The binder, an antibody Fv, covered a patch of β-strands and neighbouring loops on an acylphosphatase from Eubacteriales. This surface mixed aromatic and aliphatic side chains with charged groups and exposed backbone.

Target sequence: MSKQIFTVRAHVIISGKVQDVYYRAKAREQALTLKLSGWIKNMPDGRVEGIFEGGREGVDKMIDWCRQGPARAVVTGLEIKWEEPLGDFSGFMISPTRA

Starting heavy and light chains: VH: EVQLVQSGAEVKKPGSSVKVSCKASGGIFEYYIFSWVRQAPGQGLEWMGGILLLLETTNYAQKFQGRVTITADESTSTAYMELSSLRSEDTAVYYCARRRIPATKLSESWGQGTLVTVSS VL: NFMLTQPHSVSESPGKTVTISCTRSSGSIRSNFMYWYQQRPGSAPTTVIYRVDRRASGVPDRFSGSIDSSSNSASLTISGLKTEDEADYYCQSRGDSPLSRVFGGGTKLTVL

Folding the sequences together gives this model.
């Protein structure tokens, strides 16, 4: 059976106290452990945006992690949009921090 | 309906540089991977490099490292590719292409191509 | 760090079926999604197949894609060939470095 049959992609937007709390760095660690590709970035409005692509179980676990976040985060909302997996990323990327 | 419009054909002398532009209409510019792909006469497609402003990432094929510079101007929705130290074997059609990263379905388009002829 | 190898040319009669192969030199064909592009003379490439076997918008059902792990290859199959299918076809997958793309050498399809 091909893993490609069960590949999924989630586009998420995370609300709350989620910037300047190591959210992106810890999310990358989690994504790599779960064998996911994609990216995560801070939004100008204070939210965090990301894409997680990989196995269904891994993406589901990643979303569960995102609801909790790292110890210093306070997650108040999570928006999920399921997208067609396109294989655009070879790893998991973080945008640079901006002032 | 998204269009990529590239700058016009150019004739260049060996040792000079060329800068090709690729103007996008529609969409949020930073959400697209822009790729530059060239095709020499009678030859196949060759990836040169790409840029994604969303993640401030630019990368180049090793073959062109040191000669190619890819930039983008978000205010004018234009991507650029500059190739220096031109040689006759750089004669090719240069394409830009873009693919939207947050997308529910594949969203990819190609520019019309820019012929660059390098001759003495 | 890998190459995609395609036959240089293929030909077949109208109404028949042709298969264009794309063989990966190292690593598994399953490692990255395969894309297929059609390029008519004087025109930019257009996507016909993405994610191994999904047709791009507007592409007829007679175009299909597949993978064969035993030969470490992907295939583009065109059934019910029409003269308008005469074009160059390229396979493509993600390379190992960020944003990179690896193209096959291209296959010229002639419809006789």
């Amino acid at each position: 059976m091909s893993k490609q049959i069960f590949t999924v992609r989630a586009h998420v937007i995370i609300s709350g106290k989620v910037q300047d709390v190591y959210y992106r760095a810890k999310a990358r660690e989690q994504a790599l452990t779960l064998k996911l590709s994609g990216w995560i970035k801070n939004m100008p409005d204070g939210r965090v945006e990301g894409i997680f692509e990989g196995g269904r179980e891994g993406v589901d676990k990643m979303i569960d992690w995102c609801r909790q976040g790292p110890a210093r985060a306070v997650v108040t909302g999570l928006e999920i949009k399921w997208e067609e997996p396109l294989g655009d990323f070879s790893g998991f990327m973080i945008s640079p921090t901006r002032a | 309906e998204v269009q990529l419009v590239q700058s016009g054909a150019e004739v260049k002398k060996p040792g000079s540089s060329v800068k090709v532009s690729c103007k996008a209409s529609g969409g949020i510019f930073e959400y697209y991977i822009f790729s530059w792909v060239r095709q020499a006469p009678g030859q196949g497609l060759e990836w040169m490099g790409g840029i994604l402003l969303l993640l401030e990432t630019t990368n180049y094929a090793q073959k062109f490292q040191g000669r190619v510079t890819i930039t983008a101007d978000e205010s004018t929705s234009t991507a650029y590719m500059e190739l220096s130290s031109l040689r006759s074997e750089d004669t090719a059609v240069y394409y830009c292409a873009r693919r939207r990263i947050p997308a529910t379905k594949l969203s990819e388009s190609w520019g019309q191509g820019t012929l660059v002829t390098v001759s003495s | 760090n890998f190459m995609l190898t395609q036959p240089h040319s293929v030909s077949e009669s109208p109404g028949k079926t042709v298969t264009i192969s794309c063989t990966r030199s190292s690593g598994s064909i399953r490692s990255n999604f395969m894309y297929w592009y059609q390029q008519r003379p004087g025109s930019a490439p257009t996507t016909v197949i993405y994610r191994v076997d999904r047709r791009a918008s507007g592409v007829p059902d007679r175009f299909s894609g597949s993978i064969d792990s035993s030969s470490n290859s992907a295939s583009l199959t065109i059934s019910g060939l029409k003269t308008e299918d005469e074009a160059d076809y390229y396979c493509q997958s993600r390379g190992d470095s960020p944003l990179s793309r690896v193209f096959g050498g291209g296959t010229k399809l002639t419809v006789l």

Residues are numbered sequentially along each chain, not by an antibody scheme, and binder residues are marked heavy or light. All structures and binding changes came from computed predictions of each variant's interface, not from measurement. Each step made one substitution in the reference, the best design up to that point.

## Step 1: heavy L54Y

Heavy L54, in CDR-H2, rested against target W39 and K41. The binder bearing L54Y was predicted to stick to the target worse than the reference and was set aside. It could not be placed reliably, so its contacts were unknown, though the ring may have been too bulky here.

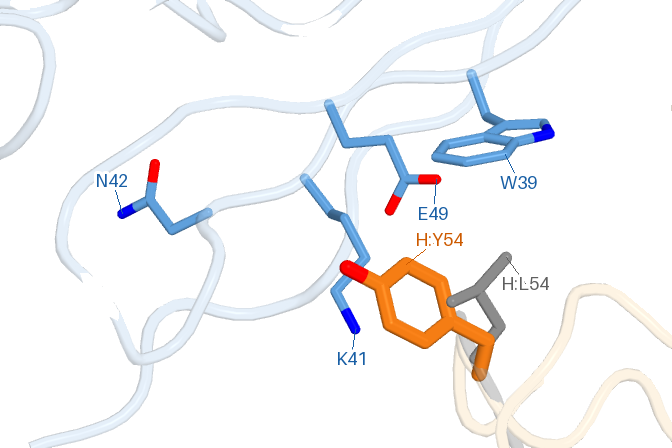
Heavy L54Y laid onto the earlier design's pose near target W39 and K41, with the old side chain gray, the new one orange and target residues blue. Throughout, dashed lines are the polar contacts of just the one model drawn; the text follows the consensus of the predictions, so the two can differ.

## Step 2: heavy I101L

Heavy I101, in CDR-H3, touched target W39, D88 and F89, and its backbone hydrogen-bonded to target R9. Placed in the reference, I101L shifted predicted binding unfavorably and was dropped. No dependable pose emerged, but since the two residues are isomers, side-chain shape probably mattered.

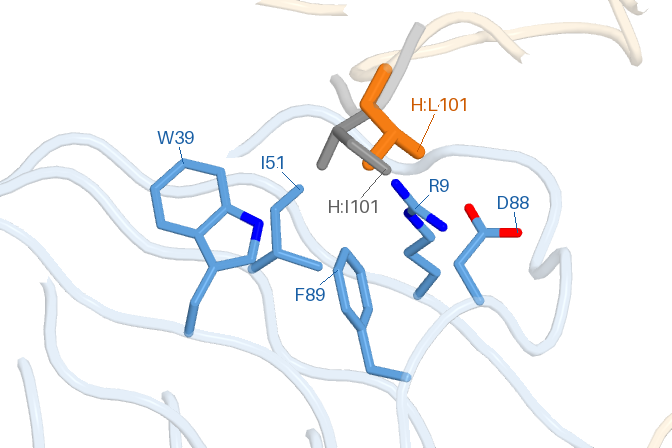
Heavy I101L with target R9, W39, D88 and F89.

## Step 3: heavy P102T

Heavy P102 lay against target H11. When P102T was made, the binder was predicted to bind far better, and it became the reference. Threonine kept the same partner while a few contacts elsewhere disappeared, so the immediate contacts did not explain the gain. Removing proline's backbone constraint may have let CDR-H3 settle more comfortably.

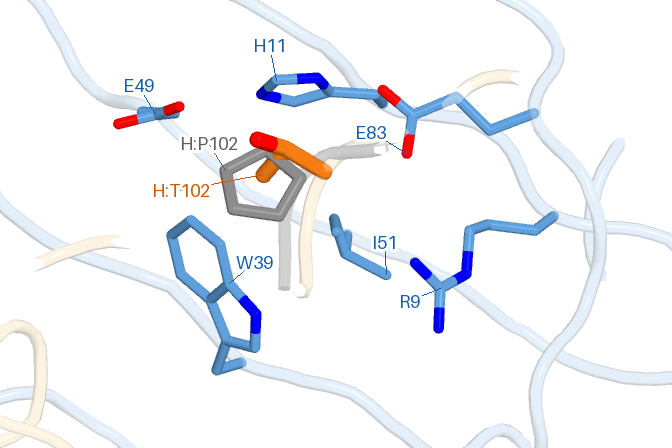
Heavy P102T with target H11, W39 and I51.

## Step 4: light P98T

Light P98, in CDR-L3, only grazed target S90. The binder carrying P98T was expected to hold the target better than the reference, and replaced it. Threonine packed against target F89 and hydrogen-bonded to the backbone of S90, while heavy L52 also reached F89. Unlike proline, threonine can donate a hydrogen bond, which likely suited this exposed loop.

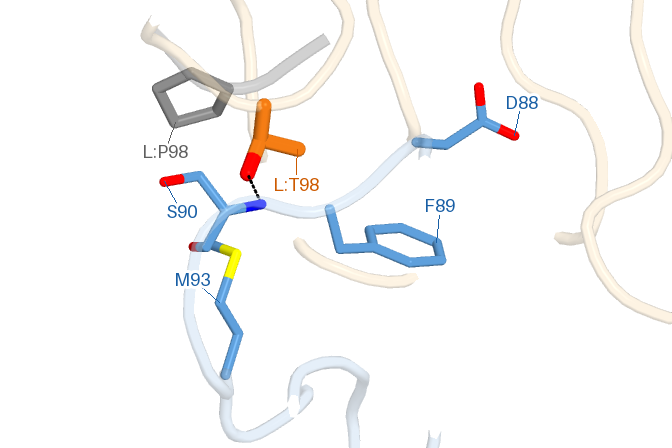
Light P98T with target F89 and S90.

## Step 5: heavy I33N

Heavy I33, in CDR-H1, leaned on target D88. Introducing I33N moved computed binding sharply downward, so isoleucine stayed. The resulting pose was too uncertain to interpret. A polar amide might seem a natural neighbour for aspartate, but the hydrophobic side chain may have been supporting the surrounding binder loops.

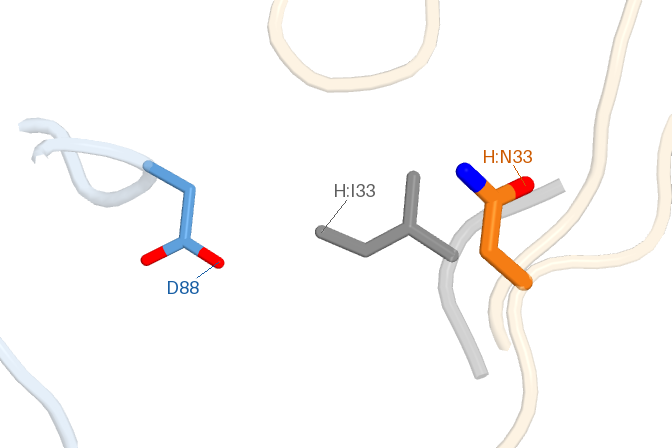
Heavy I33N with target D88.

## Step 6: heavy Y31K

Heavy Y31 packed against target E49 and hydrogen-bonded to it. With Y31K, the binder was modelled to bind worse, and the reference stood. Lysine formed a salt bridge with E49, but light-chain hydrogen bonds to target K3 and Q4 were lost. Charge pairs must compete with water, and this one perhaps could not repay the loss of the ring's packing.

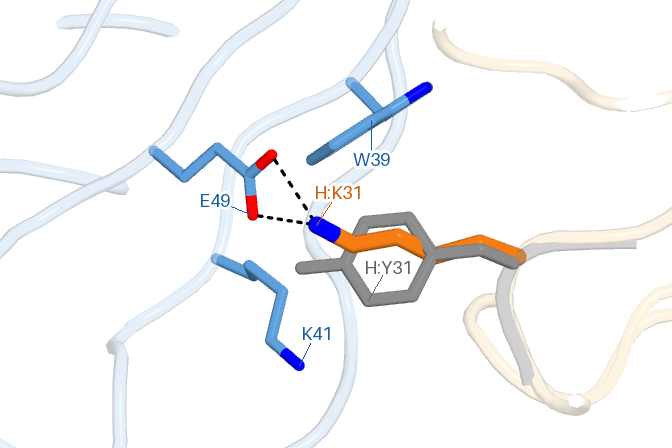
Heavy Y31K with target W39, K41 and E49.

## Step 7: heavy L55I

Heavy L55 nestled among target W39, F89, M93 and S95. The L55I variant was predicted to stick far worse than the reference and was discarded. Isoleucine retained the hydrophobic partners but lost S95, and contacts shifted elsewhere. These changes seemed modest for so large an effect; branching next to the backbone may have fitted the site poorly.

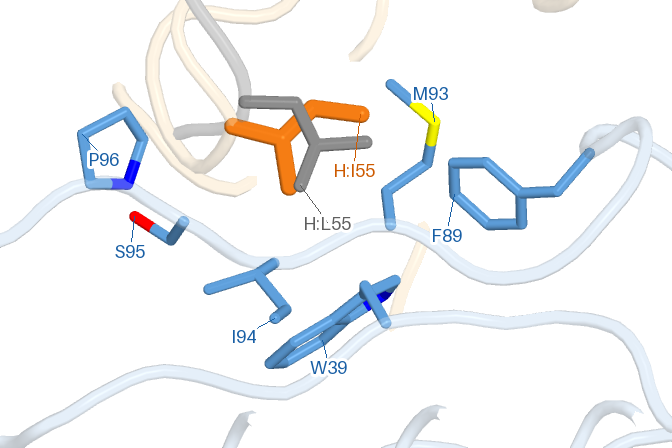
Heavy L55I with target W39, F89, M93 and S95.

## Step 8: light R51L

Light R51, in CDR-L2, hydrogen-bonded to the target backbone at Q4 and T7, formed a salt bridge with E84 and touched P85. In the reference, R51L left predicted binding about where it was and was not adopted. Leucine packed against target E84 and P85, and light Y50 gained a hydrogen bond to E84. Arginine's polar contacts apparently brought little net benefit.

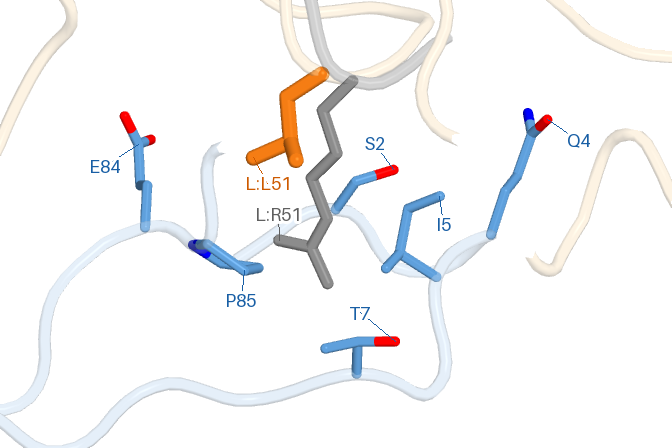
Light R51L with target Q4, T7, E84 and P85.

## Step 9: light R94N

Light R94, in CDR-L3, lay along target D88 and S90 and hydrogen-bonded to the backbone of G87. Once R94N was made, the binder was expected to bind far worse, so arginine remained. Asparagine bonded to the target backbone at L86 and G87 but lost the packing, and heavy R99 stopped packing against target D88. Arginine's reach, and its charge near that aspartate, probably both helped.

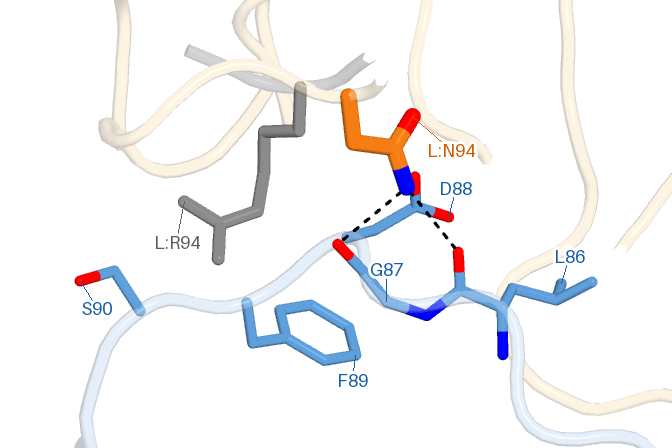
Light R94N with target L86, G87, D88 and S90.

## Step 10: light S31Q

Light S31, in CDR-L1, just brushed target K3 and Q4. The binder with S31Q was computed to hold the target less well than the reference and was not kept. Glutamine found no lasting partner, and although its neighbours gained contacts, heavy E30 and E74 lost salt bridges to target R98. The longer side chain may have nudged the whole binder.

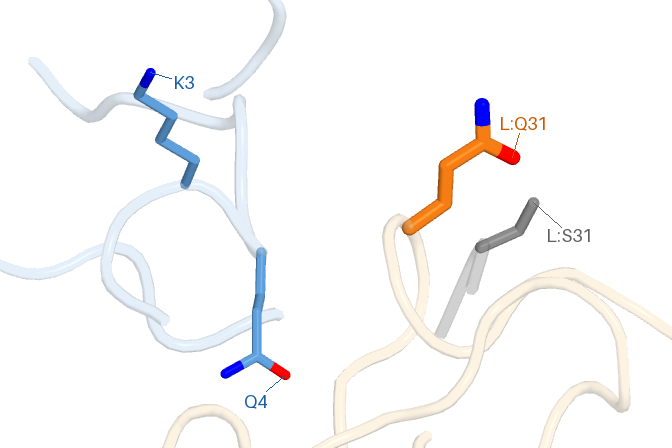
Light S31Q with target K3 and Q4.

## Step 11: light T98L

Light T98 touched target F89 and hydrogen-bonded to the backbone of S90. Placing T98L in the reference shifted modelled binding unfavorably, so threonine was retained. Leucine packed against target F89 and M93 but gave up the hydrogen bond. Both proline and leucine ranked below threonine here, suggesting that this bond was worth more than extra hydrophobic contact.

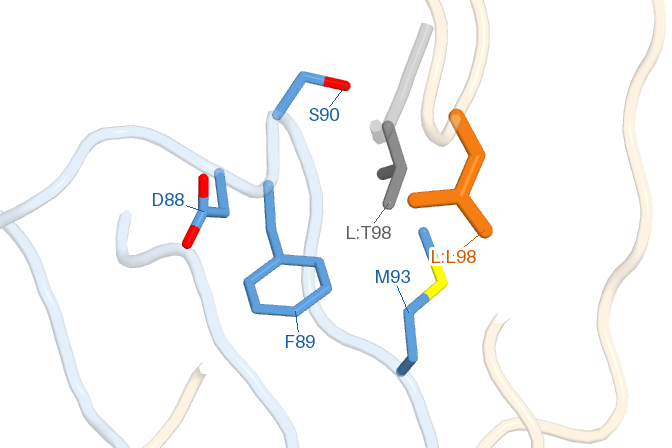
Light T98L with target F89, S90 and M93.

## Step 12: light Y35I

Light Y35 hydrogen-bonded to the backbone of target L86. When Y35I was made, the binder was predicted to bind far worse, and the substitution was rejected. Isoleucine made no persistent contact with the target, and nearby CDR-L1 residues lost contacts with target S2, K3 and Q4. Tyrosine's long reach and hydroxyl likely anchored this side of the interface.

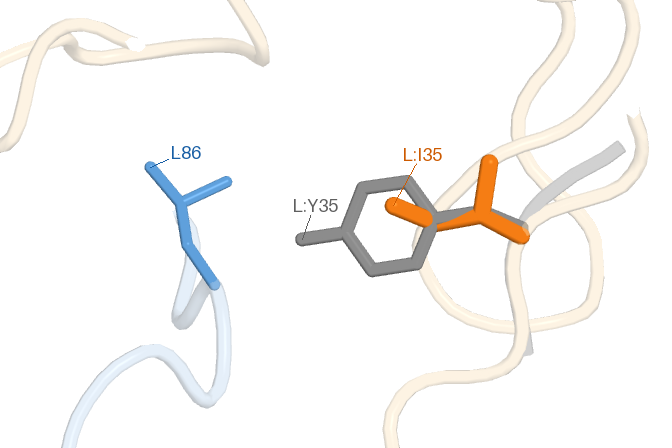
Light Y35I with target L86.

## Step 13: light R51V

Light R51 still engaged target Q4, T7, E84 and P85. The binder bearing R51V was predicted to stick better than the reference and took its place. Valine only skimmed target I5 and P85, but its neighbours rearranged: light F33 gained packing against target I5 and light R54 against target E84, while CDR-L1 exchanged some hydrogen bonds. A compact side chain may have allowed a fit that arginine and leucine did not.

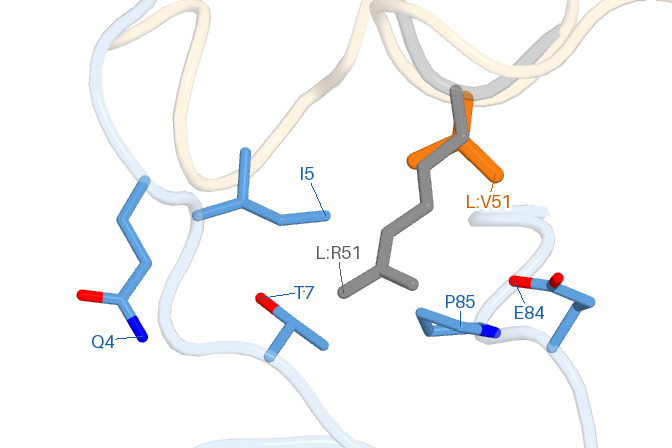
Light R51V with target I5, E84 and P85.

## Step 14: light V51K

Light V51 made only glancing contact with target I5 and P85. Put into the reference, V51K weakened predicted binding, so valine stayed. Lysine formed a salt bridge with target E84 and touched P85, yet the neighbouring contacts gained with valine vanished. This supported the inference that leaving room here mattered more than pairing charges.

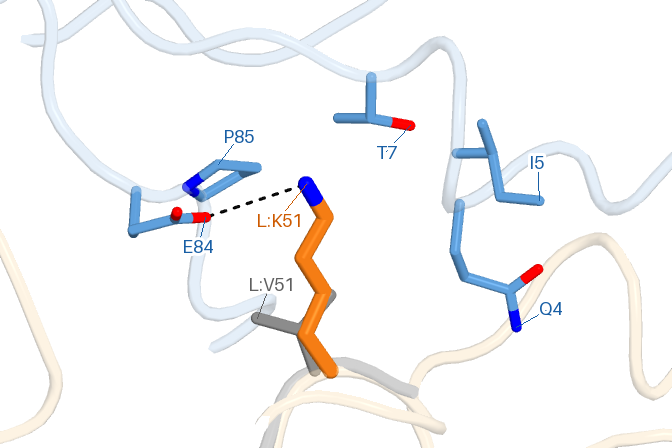
Light V51K with target I5, E84 and P85.

## Step 15: heavy T104Y

Heavy T104, in CDR-H3, rested on target K81. With T104Y, the binder was expected to bind about equally well, and the reference was unchanged. Tyrosine lightly touched target W82, E83 and E84, suggesting a position that tolerated bulk without profiting from it.

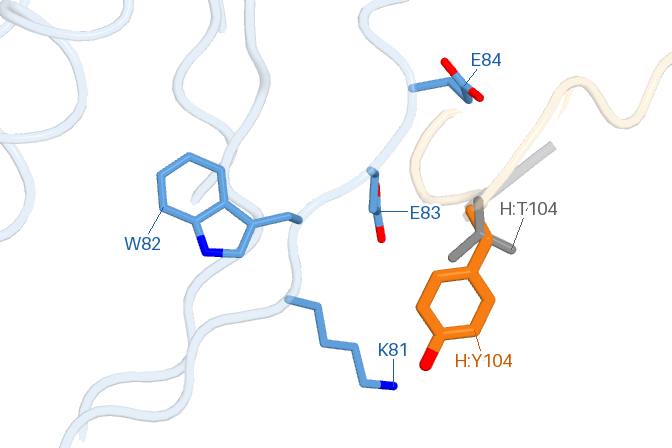
Heavy T104Y with target K81, W82, E83 and E84.

## What the predictions favored

The best design combined heavy P102T, light P98T and light R51V. Its predicted binding was far better than that of the start, and its interface was modelled with confidence.

Best design: VH: EVQLVQSGAEVKKPGSSVKVSCKASGGIFEYYIFSWVRQAPGQGLEWMGGILLLLETTNYAQKFQGRVTITADESTSTAYMELSSLRSEDTAVYYCARRRITATKLSESWGQGTLVTVSS VL: NFMLTQPHSVSESPGKTVTISCTRSSGSIRSNFMYWYQQRPGSAPTTVIYVVDRRASGVPDRFSGSIDSSSNSASLTISGLKTEDEADYYCQSRGDSTLSRVFGGGTKLTVL

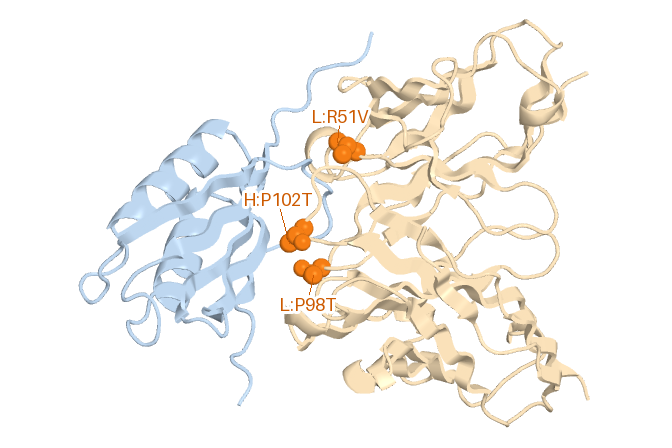
The whole final complex, with the target pale blue, the binder pale orange and side chains that differ from the start as orange spheres.

The predictions favored precisely shaped aliphatic side chains around target W39, F89 and M93: leucine at heavy 54 and 55, and isoleucine at heavy 101. Nearby, they preferred threonine to proline at heavy 102, which ended up against target H11, W39 and I51, and tyrosine to lysine at heavy 31.

Along the target loop from L86 to S90, they favored side chains able to hydrogen-bond to backbone, namely light Y35, R94 and T98, together with hydrophobic heavy I33 beside target D88. Light 51 did best with a small nonpolar residue, while heavy 104 accepted either threonine or tyrosine.

They argued against altered branching in the hydrophobic patch, added bulk at heavy 54 or light 31, a shorter side chain at light 94, and loss of the hydroxyl at light 35 or 98. Lysines facing target E49 or E84 were also disfavored: each made a salt bridge, yet each lowered predicted binding.